# Designing a nanobody against a Fido domain protein

The target is a Fido domain-containing protein from Isoptericola.

Target sequence: MTAAVEYLRLTEVFAIIEYHRWEVRDVGLLDQTVQRPQAVVFGTELYPHLHAKAAALMDSFNRLHPLQDGNKRLSWLAVVIFYRKNGVRLVANVDDAEAFVMGVASDHRPLEDMASWFADHADPKV

Starting nanobody, numbered sequentially along the chain: EVQLVESGGGLVQPGGSLRLSCAASGRISSSGIMGWYRQAPGKGRELVAGIVLRQGIKGYADSVKGRFTISRDNAKNTLYLQMNSLRPEDTAVYYCAFSSIVYYKVTAANFDYWGQGTLVTVSS

Co-folded model of the target and the binder:
């Protein structure tokens, strides 16, 4: 049995946004972004693995742009907090993390590639 | 750009069958979702059936379970809705819809592309 996944709450995301003085463009899109990792569509969990959930979270910020500005930085912070809530630490220097997020935003990389990157940088490995 | 064209609507007696087709042109993302919606006069659009393209996960409205079947022909880039045991309350304009992303909830507002619709009339 695996432990139940702990998901990011919308209230936690608003706290981050307020701290950084970012502006929400669309609250509905923000809610969709935060909820995407736990999507159950037609009775099936769409993102069944921790790293796939993280990829979905980051992808949603960068595709839906729920903020006026800061979507890329928030996508990284959200994923870091998501992993921490689940006992995982991402291990990457700032430049590598920034390059990764920039590539995700510009290329719309497949979720599988993003999940692999997260798996490679996760501690402990899950 | 994606274009969707429905066909196969018509007049049918209660208990009859119809098969709707939705021909898609343009690039259909394998990470998206397609669905059939219907809209009766004076009512909002409701999801009838959907399919998550990558995983093949299918869903149906309770009112059509056991009677309708969604399927896809990847080679022809065509979505189908087989409608059996039709009832007068199935009378509606049926729309094909596509989104390149699967949101956490499936709602009409989350679909980017829509066909023009095909009329199904079930009349006794």
């Amino acid at each position: 049995m695996t432990a139940a996944v702990e998901y990011l709450r919308l209230t936690e995301v608003f706290a981050i946004i307020e701290y950084h003085r970012w502006e929400v463009r669309d609250v509905g899109l923000l809610d969709q972004t935060v909820q995407r990792p736990q999507a159950v569509v037609f009775g099936t969990e769409l993102y069944p693995h921790l790293h796939a959930k993280a990829a979905a979270l980051m992808d949603s910020f960068n595709r839906l742009h729920p903020l006026q500005d800061g979507n890329k930085r928030l996508s990284w912070l959200a994923v870091v907090i998501f992993y921490r809530k689940n006992g995982v630490r991402l291990v990457a220097n700032v430049d590598d993390a920034e390059a990764f997020v920039m590539g995700v935003a510009s290329d719309h990389r497949p979720l599988e590639d993003m999940a692999s990157w997260f798996a490679d940088h996760a501690d402990p490995k899950v | 750009e994606v274009q969707l064209v429905e066909s196969g609507g018509g007049l049918v007696q209660p208990g009859g069958s119809l098969r709707l087709s939705c021909a898609a042109s343009g690039r259909i993302s394998s990470s998206g979702i397609m669905g059939w919606y219907r809209q009766a006069p004076g009512k909002g659009r409701e999801l009838v059936a959907g399919i998550v393209l990558r995983q093949g996960i299918k869903g149906y409205a309770d009112s059509v379970k056991g009677r309708f079947t969604i399927s896809r022909d990847n080679a022809k880039n065509t979505l189908y809705l087989q409608m059996n045991s039709l009832r007068p309350e199935d009378t509606a304009v049926y729309y094909c819809a596509f989104s390149s992303i699967v949101y956490y909830k499936v709602t009409a507002a989350n679909f980017d592309y829509w066909g023009q619709g095909t009329l199904v009339t079930v009349s006794s």

All structures and binding outcomes here come from computation, and none has been measured.

## 1. K58R and G59Q

What happens when two neighbors in the nanobody's CDR2 grow, through K58R and G59Q?

Result: The mutant is predicted to bind worse than the starting design, which remains the incumbent. Both original residues only graze target F42, and the mutant has no reliable modelled pose. Glutamine may crowd a space that suits glycine, but the two effects cannot be separated.

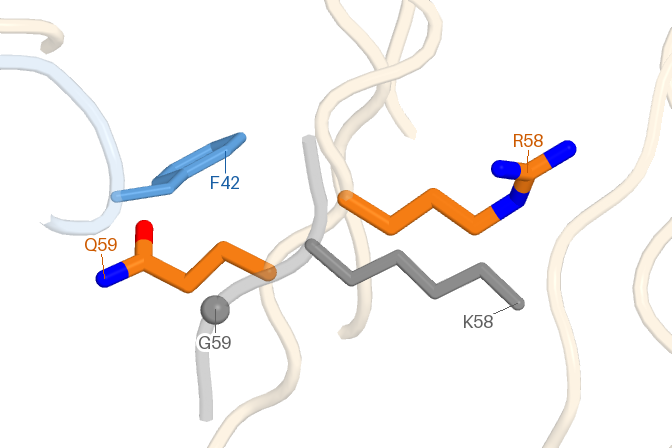
Substitutions G59Q and K58R near target F42, with old side chains gray, new ones orange and target residues blue. Dashes in these pictures mark polar contacts in a single prediction; the description keeps to bonds found in a majority of the models.

## 2. K58T and I101F

How does K58T in CDR2 fare alongside I101F in CDR3?

Result: This mutant is predicted to bind better and becomes the incumbent. T58 brushes target F42, as lysine did. Where I101 packed against target R36 alone, F101 also reaches S60, R63 and L64. The broad ring probably drives the gain by covering leucine and the nonpolar stems of the arginines on this helical surface.

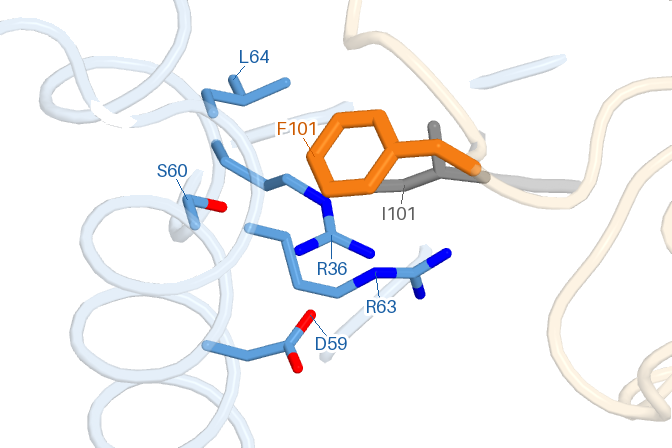
I101F with target R36, D59, S60, R63 and L64.

## 3. I51L and F101L

What if leucine goes into both CDR2 and CDR3, with I51L and F101L?

Result: The pair is predicted to bind worse. Position 51 stays at the fringe of target F42, while L101 keeps target R63 and L64 but loses R36 and S60. Nearby, the backbone hydrogen bonds from binder V102 to target R36 and binder Y104 to target Q32 disappear, as does the packing of binder Y103 on target L64. The ring at 101 may help seat the whole loop.

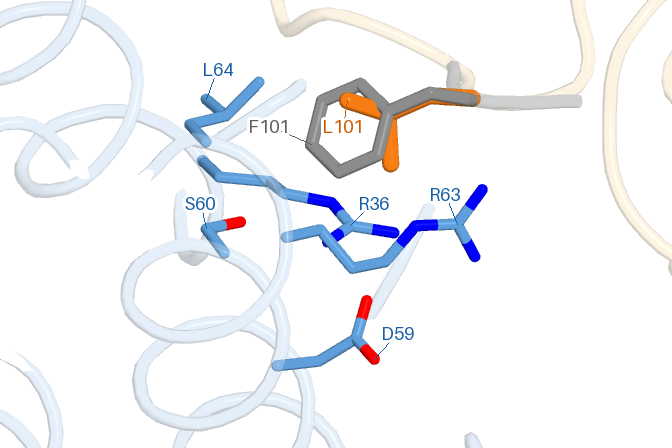
F101L with target R36, D59, S60, R63 and L64.

## 4. F101I and Y104F

Where do F101I and Y104F, both in CDR3, leave the design?

Result: It is predicted to bind worse than the incumbent. I101 touches target R36 and L64 but gives up S60 and R63, and the backbone of binder S100 loses its hydrogen bond to R63. F104 keeps tyrosine's contacts with target Q32, Q35 and A39 and adds Q38, so reduced coverage at 101 looks the likelier cost.

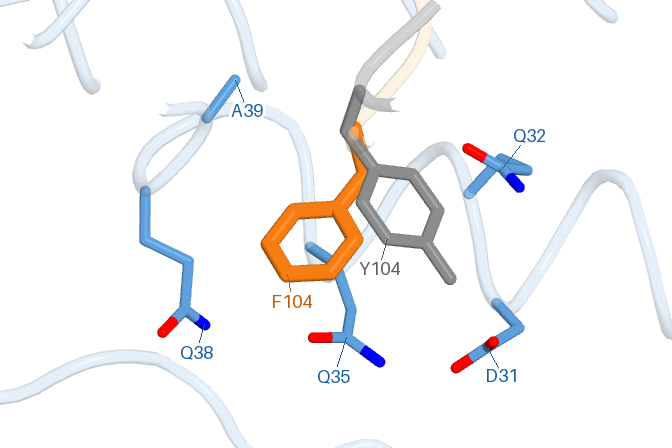
Y104F with target Q32, Q35, Q38 and A39.

## 5. T58S and Y103L

What follows from trimming CDR2 with T58S and CDR3 with Y103L?

Result: The mutant is predicted to bind worse. In the incumbent, T58 hardly meets target F42, whereas Y103 lies against target Q32 and L64. Leucine might fit that partly polar site poorly, but no dependable pose emerges to confirm it.

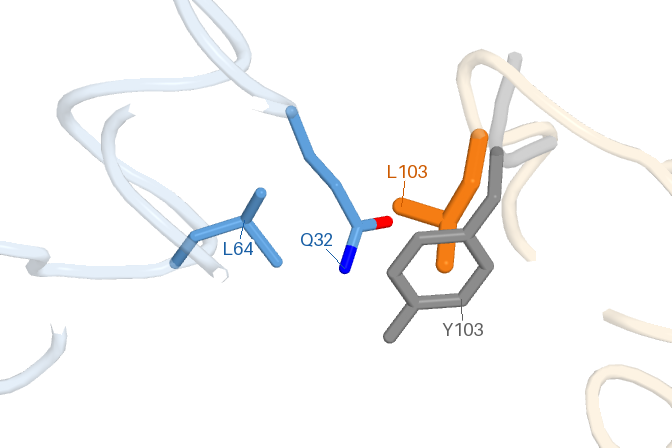
Y103L with target Q32 and L64.

## 6. F101K and Y103D

How does CDR3 respond to two charges, F101K and Y103D?

Result: This version is predicted to bind far worse, and its placement is uncertain. Both rings that packed on target L64 are gone. Lysine would also bring positive charge near target R36 and R63, and aspartate is costly to bury without a partner.

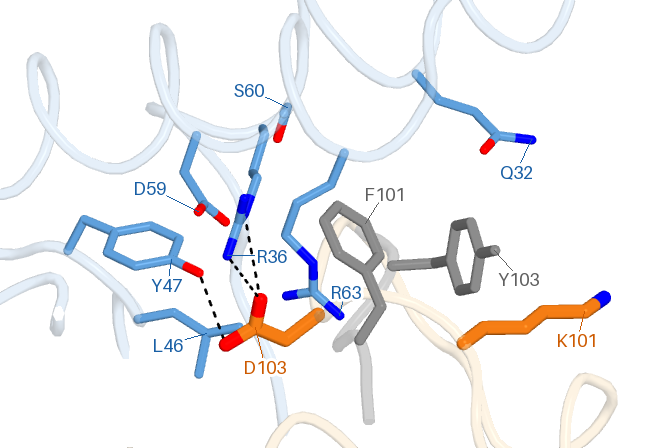
Y103D and F101K with target Q32, R36, D59, S60 and R63.

## 7. R54K and Y103F

What do the conservative substitutions R54K in CDR2 and Y103F in CDR3 do?

Result: The mutant is predicted to bind about as well as the incumbent, which stays. K54 preserves arginine's salt bridge to target E112, and F103 packs on target Q32 and L64 just as tyrosine does. The hydroxyl at 103 seems dispensable.

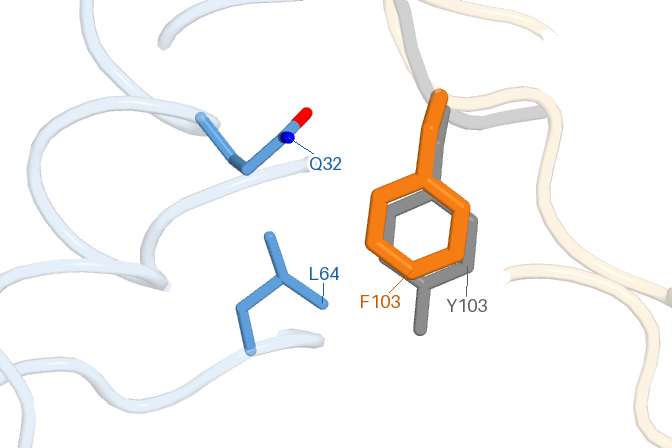
Y103F with target Q32 and L64.

## 8. T58P and Y104F

What comes of pairing T58P in CDR2 with Y104F in CDR3?

Result: Together they give a mutant predicted to bind worse. F104 again adds target Q38 to tyrosine's contacts. P58 remains marginal to target F42, but binder V52 and I57 both lose their packing on that ring. Proline, which restricts the backbone and lacks an amide hydrogen, may distort this part of CDR2.

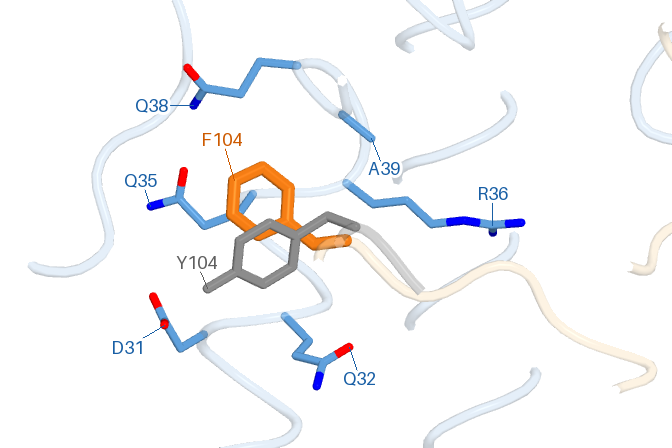
Y104F with target Q32, Q35, R36, Q38 and A39.

## 9. S100F and F101L

What if the ring moves one place along CDR3, through S100F and F101L?

Result: The shifted version is predicted to bind far worse, with no trustworthy pose. The incumbent's S100 hydrogen-bonds through its backbone to target R63, and a bulky side chain could disturb that approach. Meanwhile, position 101 loses the ring that spans target R36, S60, R63 and L64.

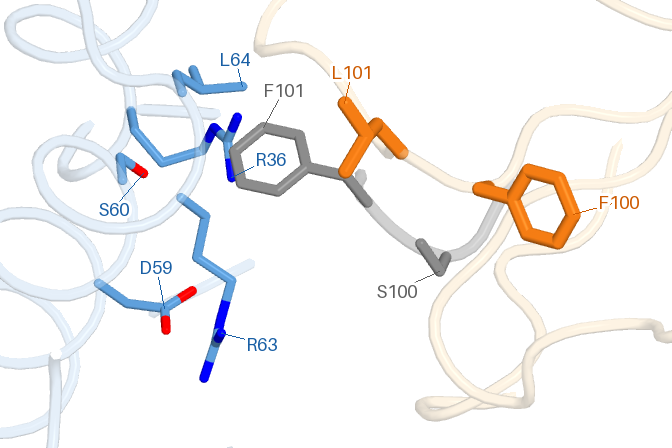
F101L and S100F with target R36, D59, S60, R63 and L64.

## 10. G59N and Y103F

How does G59N in CDR2 combine with Y103F in CDR3?

Result: The combination is predicted to bind far worse, and the model cannot place it reliably. F103 kept its packing on target Q32 and L64 in mutant 7, so suspicion falls on G59N. Glycine scarcely touches target F42, but mutant 1 also hints that there is little room beside it.

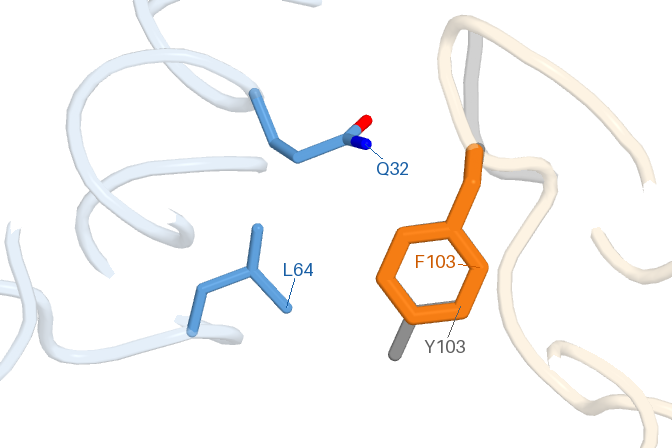
Y103F with target Q32 and L64.

## 11. Q55T and F101G

What is the effect of shortening CDR2 and CDR3 side chains with Q55T and F101G?

Result: This mutant is predicted to bind far worse and finds no convincing pose. Binder Q55 hydrogen-bonds to the backbone of target L46, which threonine may be too short to reach. Glycine at 101 removes the side chain covering target R36, S60, R63 and L64 and probably loosens the loop.

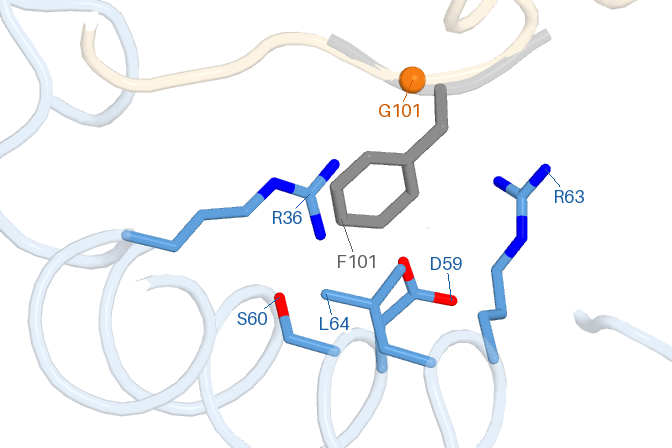
F101G, laid onto the earlier design's pose, with target R36, D59, S60, R63 and L64.

## 12. V102A and Y103F

What about the adjacent CDR3 substitutions V102A and Y103F?

Result: The mutant is predicted to bind worse, with an unsettled pose. Binder V102 packs on target L46 and bonds through its backbone to target R36. Alanine could keep that bond but offers less nonpolar surface. Since Y103F appeared tolerable in mutant 7, losing valine is the more plausible cause.

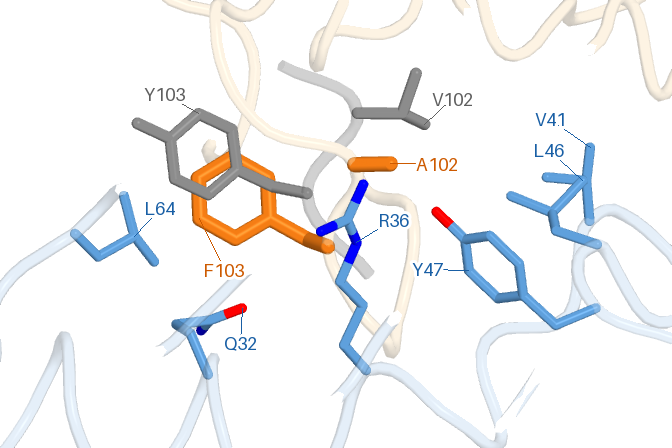
Y103F and V102A with target Q32, R36, L46 and L64.

## 13. F101Y and Y103N

How do the more polar CDR3 residues introduced by F101Y and Y103N fare?

Result: They yield a design predicted to bind worse. Y101 retains the ring's packing and adds a hydrogen bond to target S60. N103 trades packing on target Q32 and L64 for a hydrogen bond to Q32. However, the backbone bonds from binder S100 to target R63 and binder Y104 to target Q32 vanish, so the new bonds may come at the expense of the loop's fit.

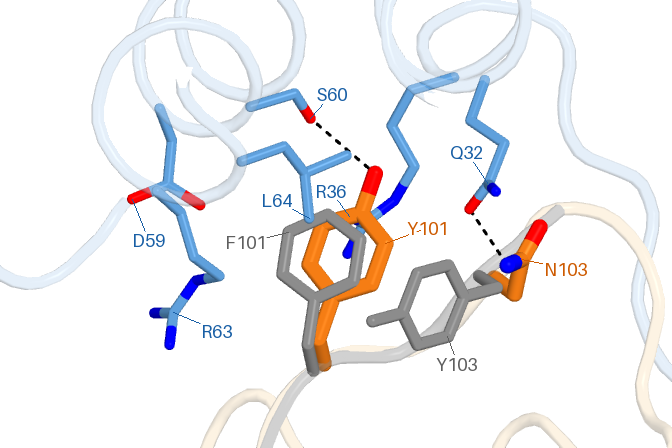
F101Y and Y103N with target Q32, R36, S60, R63 and L64.

## 14. S31D and Y104L

What happens with S31D in CDR1 and Y104L in CDR3?

Result: The mutant is predicted to bind far better and takes over as incumbent. Binder S31 only skimmed target R63, whereas aspartate packs on target L111 and hydrogen-bonds to its backbone, plausibly giving CDR1 an anchor. L104 keeps the backbone bond to target Q32 and the packing on Q35 and A39, and now also packs on Q32 and R36. Leucine may nestle against this helix more closely than a ring, though either substitution could supply the gain.

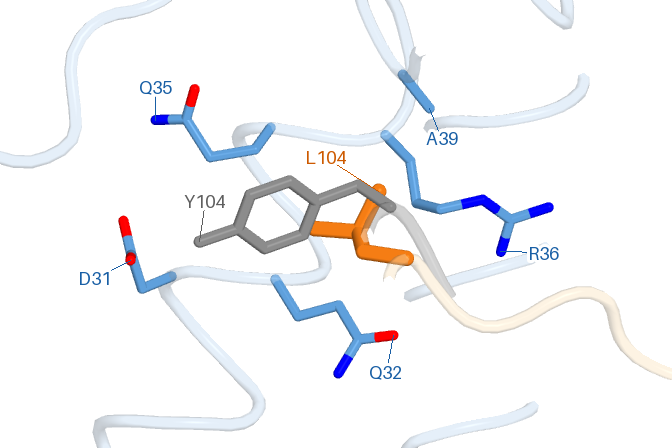
Y104L with target Q32, Q35, R36 and A39.

## 15. G50V and F101W

What does added bulk do, with G50V in CDR2 and F101W in CDR3?

Result: This design is predicted to bind far worse, and no firm pose is found. Binder G50 lies at the edge of target F42, where valine could intrude. Tryptophan may overfill the site phenylalanine occupies among target R36, S60, R63 and L64.

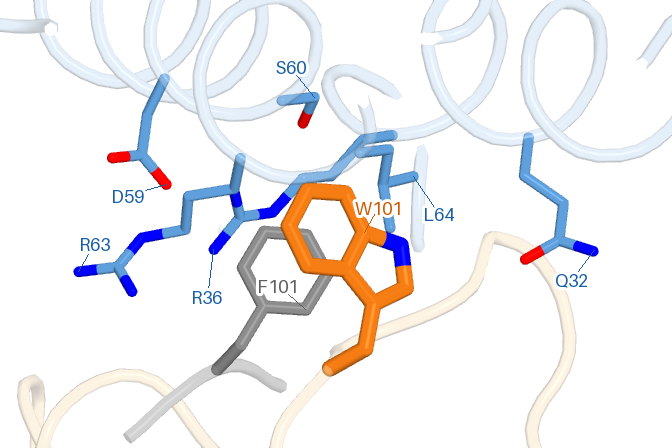
F101W with target R36, S60, R63 and L64.

## 16. R54P and Y103H

Where do R54P in CDR2 and Y103H in CDR3 lead?

Result: The new design is predicted to bind better, so it becomes the incumbent. P54 gives up the salt bridge to target E112 and makes no lasting target contact. H103 exchanges packing on target Q32 and L64 for a hydrogen bond to Q32. Asparagine made such a bond in mutant 13, so the contacts alone do not explain the gain. Histidine's ring may fit more comfortably, or proline may steady CDR2.

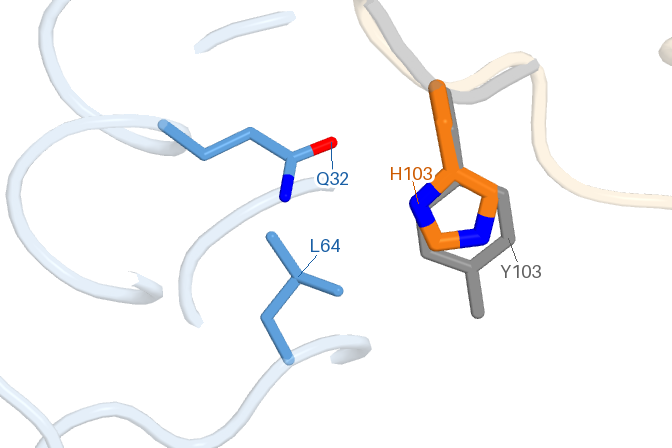
Y103H with target Q32 and L64.

## 17. I57L and S100R

How does the design take I57L in CDR2 and S100R in CDR3?

Result: It is predicted to bind far worse. L57 keeps isoleucine's contact with target T44 but loses F42, and framework residue L47 of the binder loses F42 too. R100 hardly touches target R63, to which serine hydrogen-bonded. Both a disrupted nonpolar cluster and repulsion between arginines could contribute.

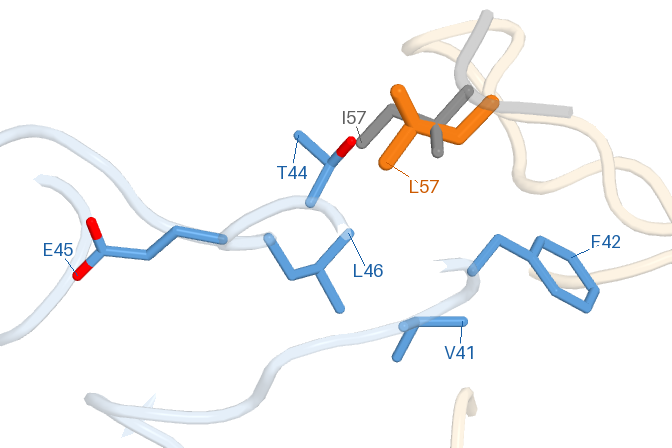
I57L with target V41, F42, T44 and L46.

## What this target wants from a binder

The best design is mutant 16, which carries S31D, R54P, K58T, I101F, Y103H and Y104L. It has a confidently modelled interface and is predicted to bind far better than the starting nanobody.

Final sequence: EVQLVESGGGLVQPGGSLRLSCAASGRISSDGIMGWYRQAPGKGRELVAGIVLPQGITGYADSVKGRFTISRDNAKNTLYLQMNSLRPEDTAVYYCAFSSFVHLKVTAANFDYWGQGTLVTVSS

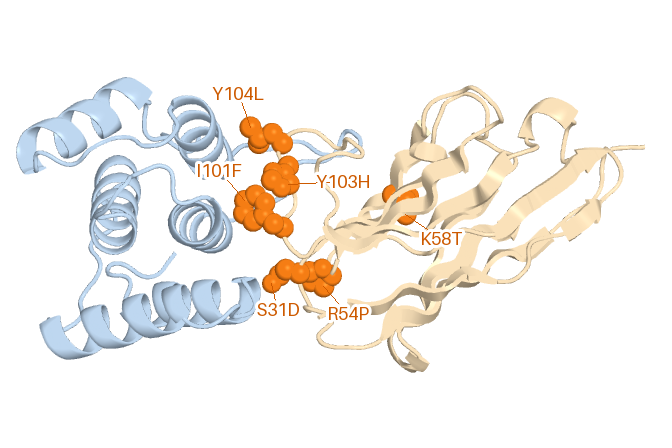
The final complex, with the target pale blue, the binder pale orange and side chains that differ from the start as orange spheres.

Against the target's helices, the predictions favor phenylalanine at binder position 101, spanning R36, S60, R63 and L64. Around it in CDR3, they favor a small serine at 100 bonding to target R63, valine at 102 against target L46, histidine at 103 bonding to target Q32, and leucine at 104 along target Q32, Q35 and A39. In CDR1, they favor aspartate at 31, reaching the backbone of target L111.

On the target's loop, they favor surrounding F42 with the binder's nonpolar I33, L47, V52, I57 and V106, while binder Q55 bonds to the backbone of target L46. The salt bridge to target E112 appears expendable.

The predictions argue against replacing the glycines at binder 50 and 59, putting bulk at 100 or proline at 58, shrinking 102, or placing a smaller, charged or much larger residue at 101. Because every substitution was tested with a partner, each of these preferences is an inference.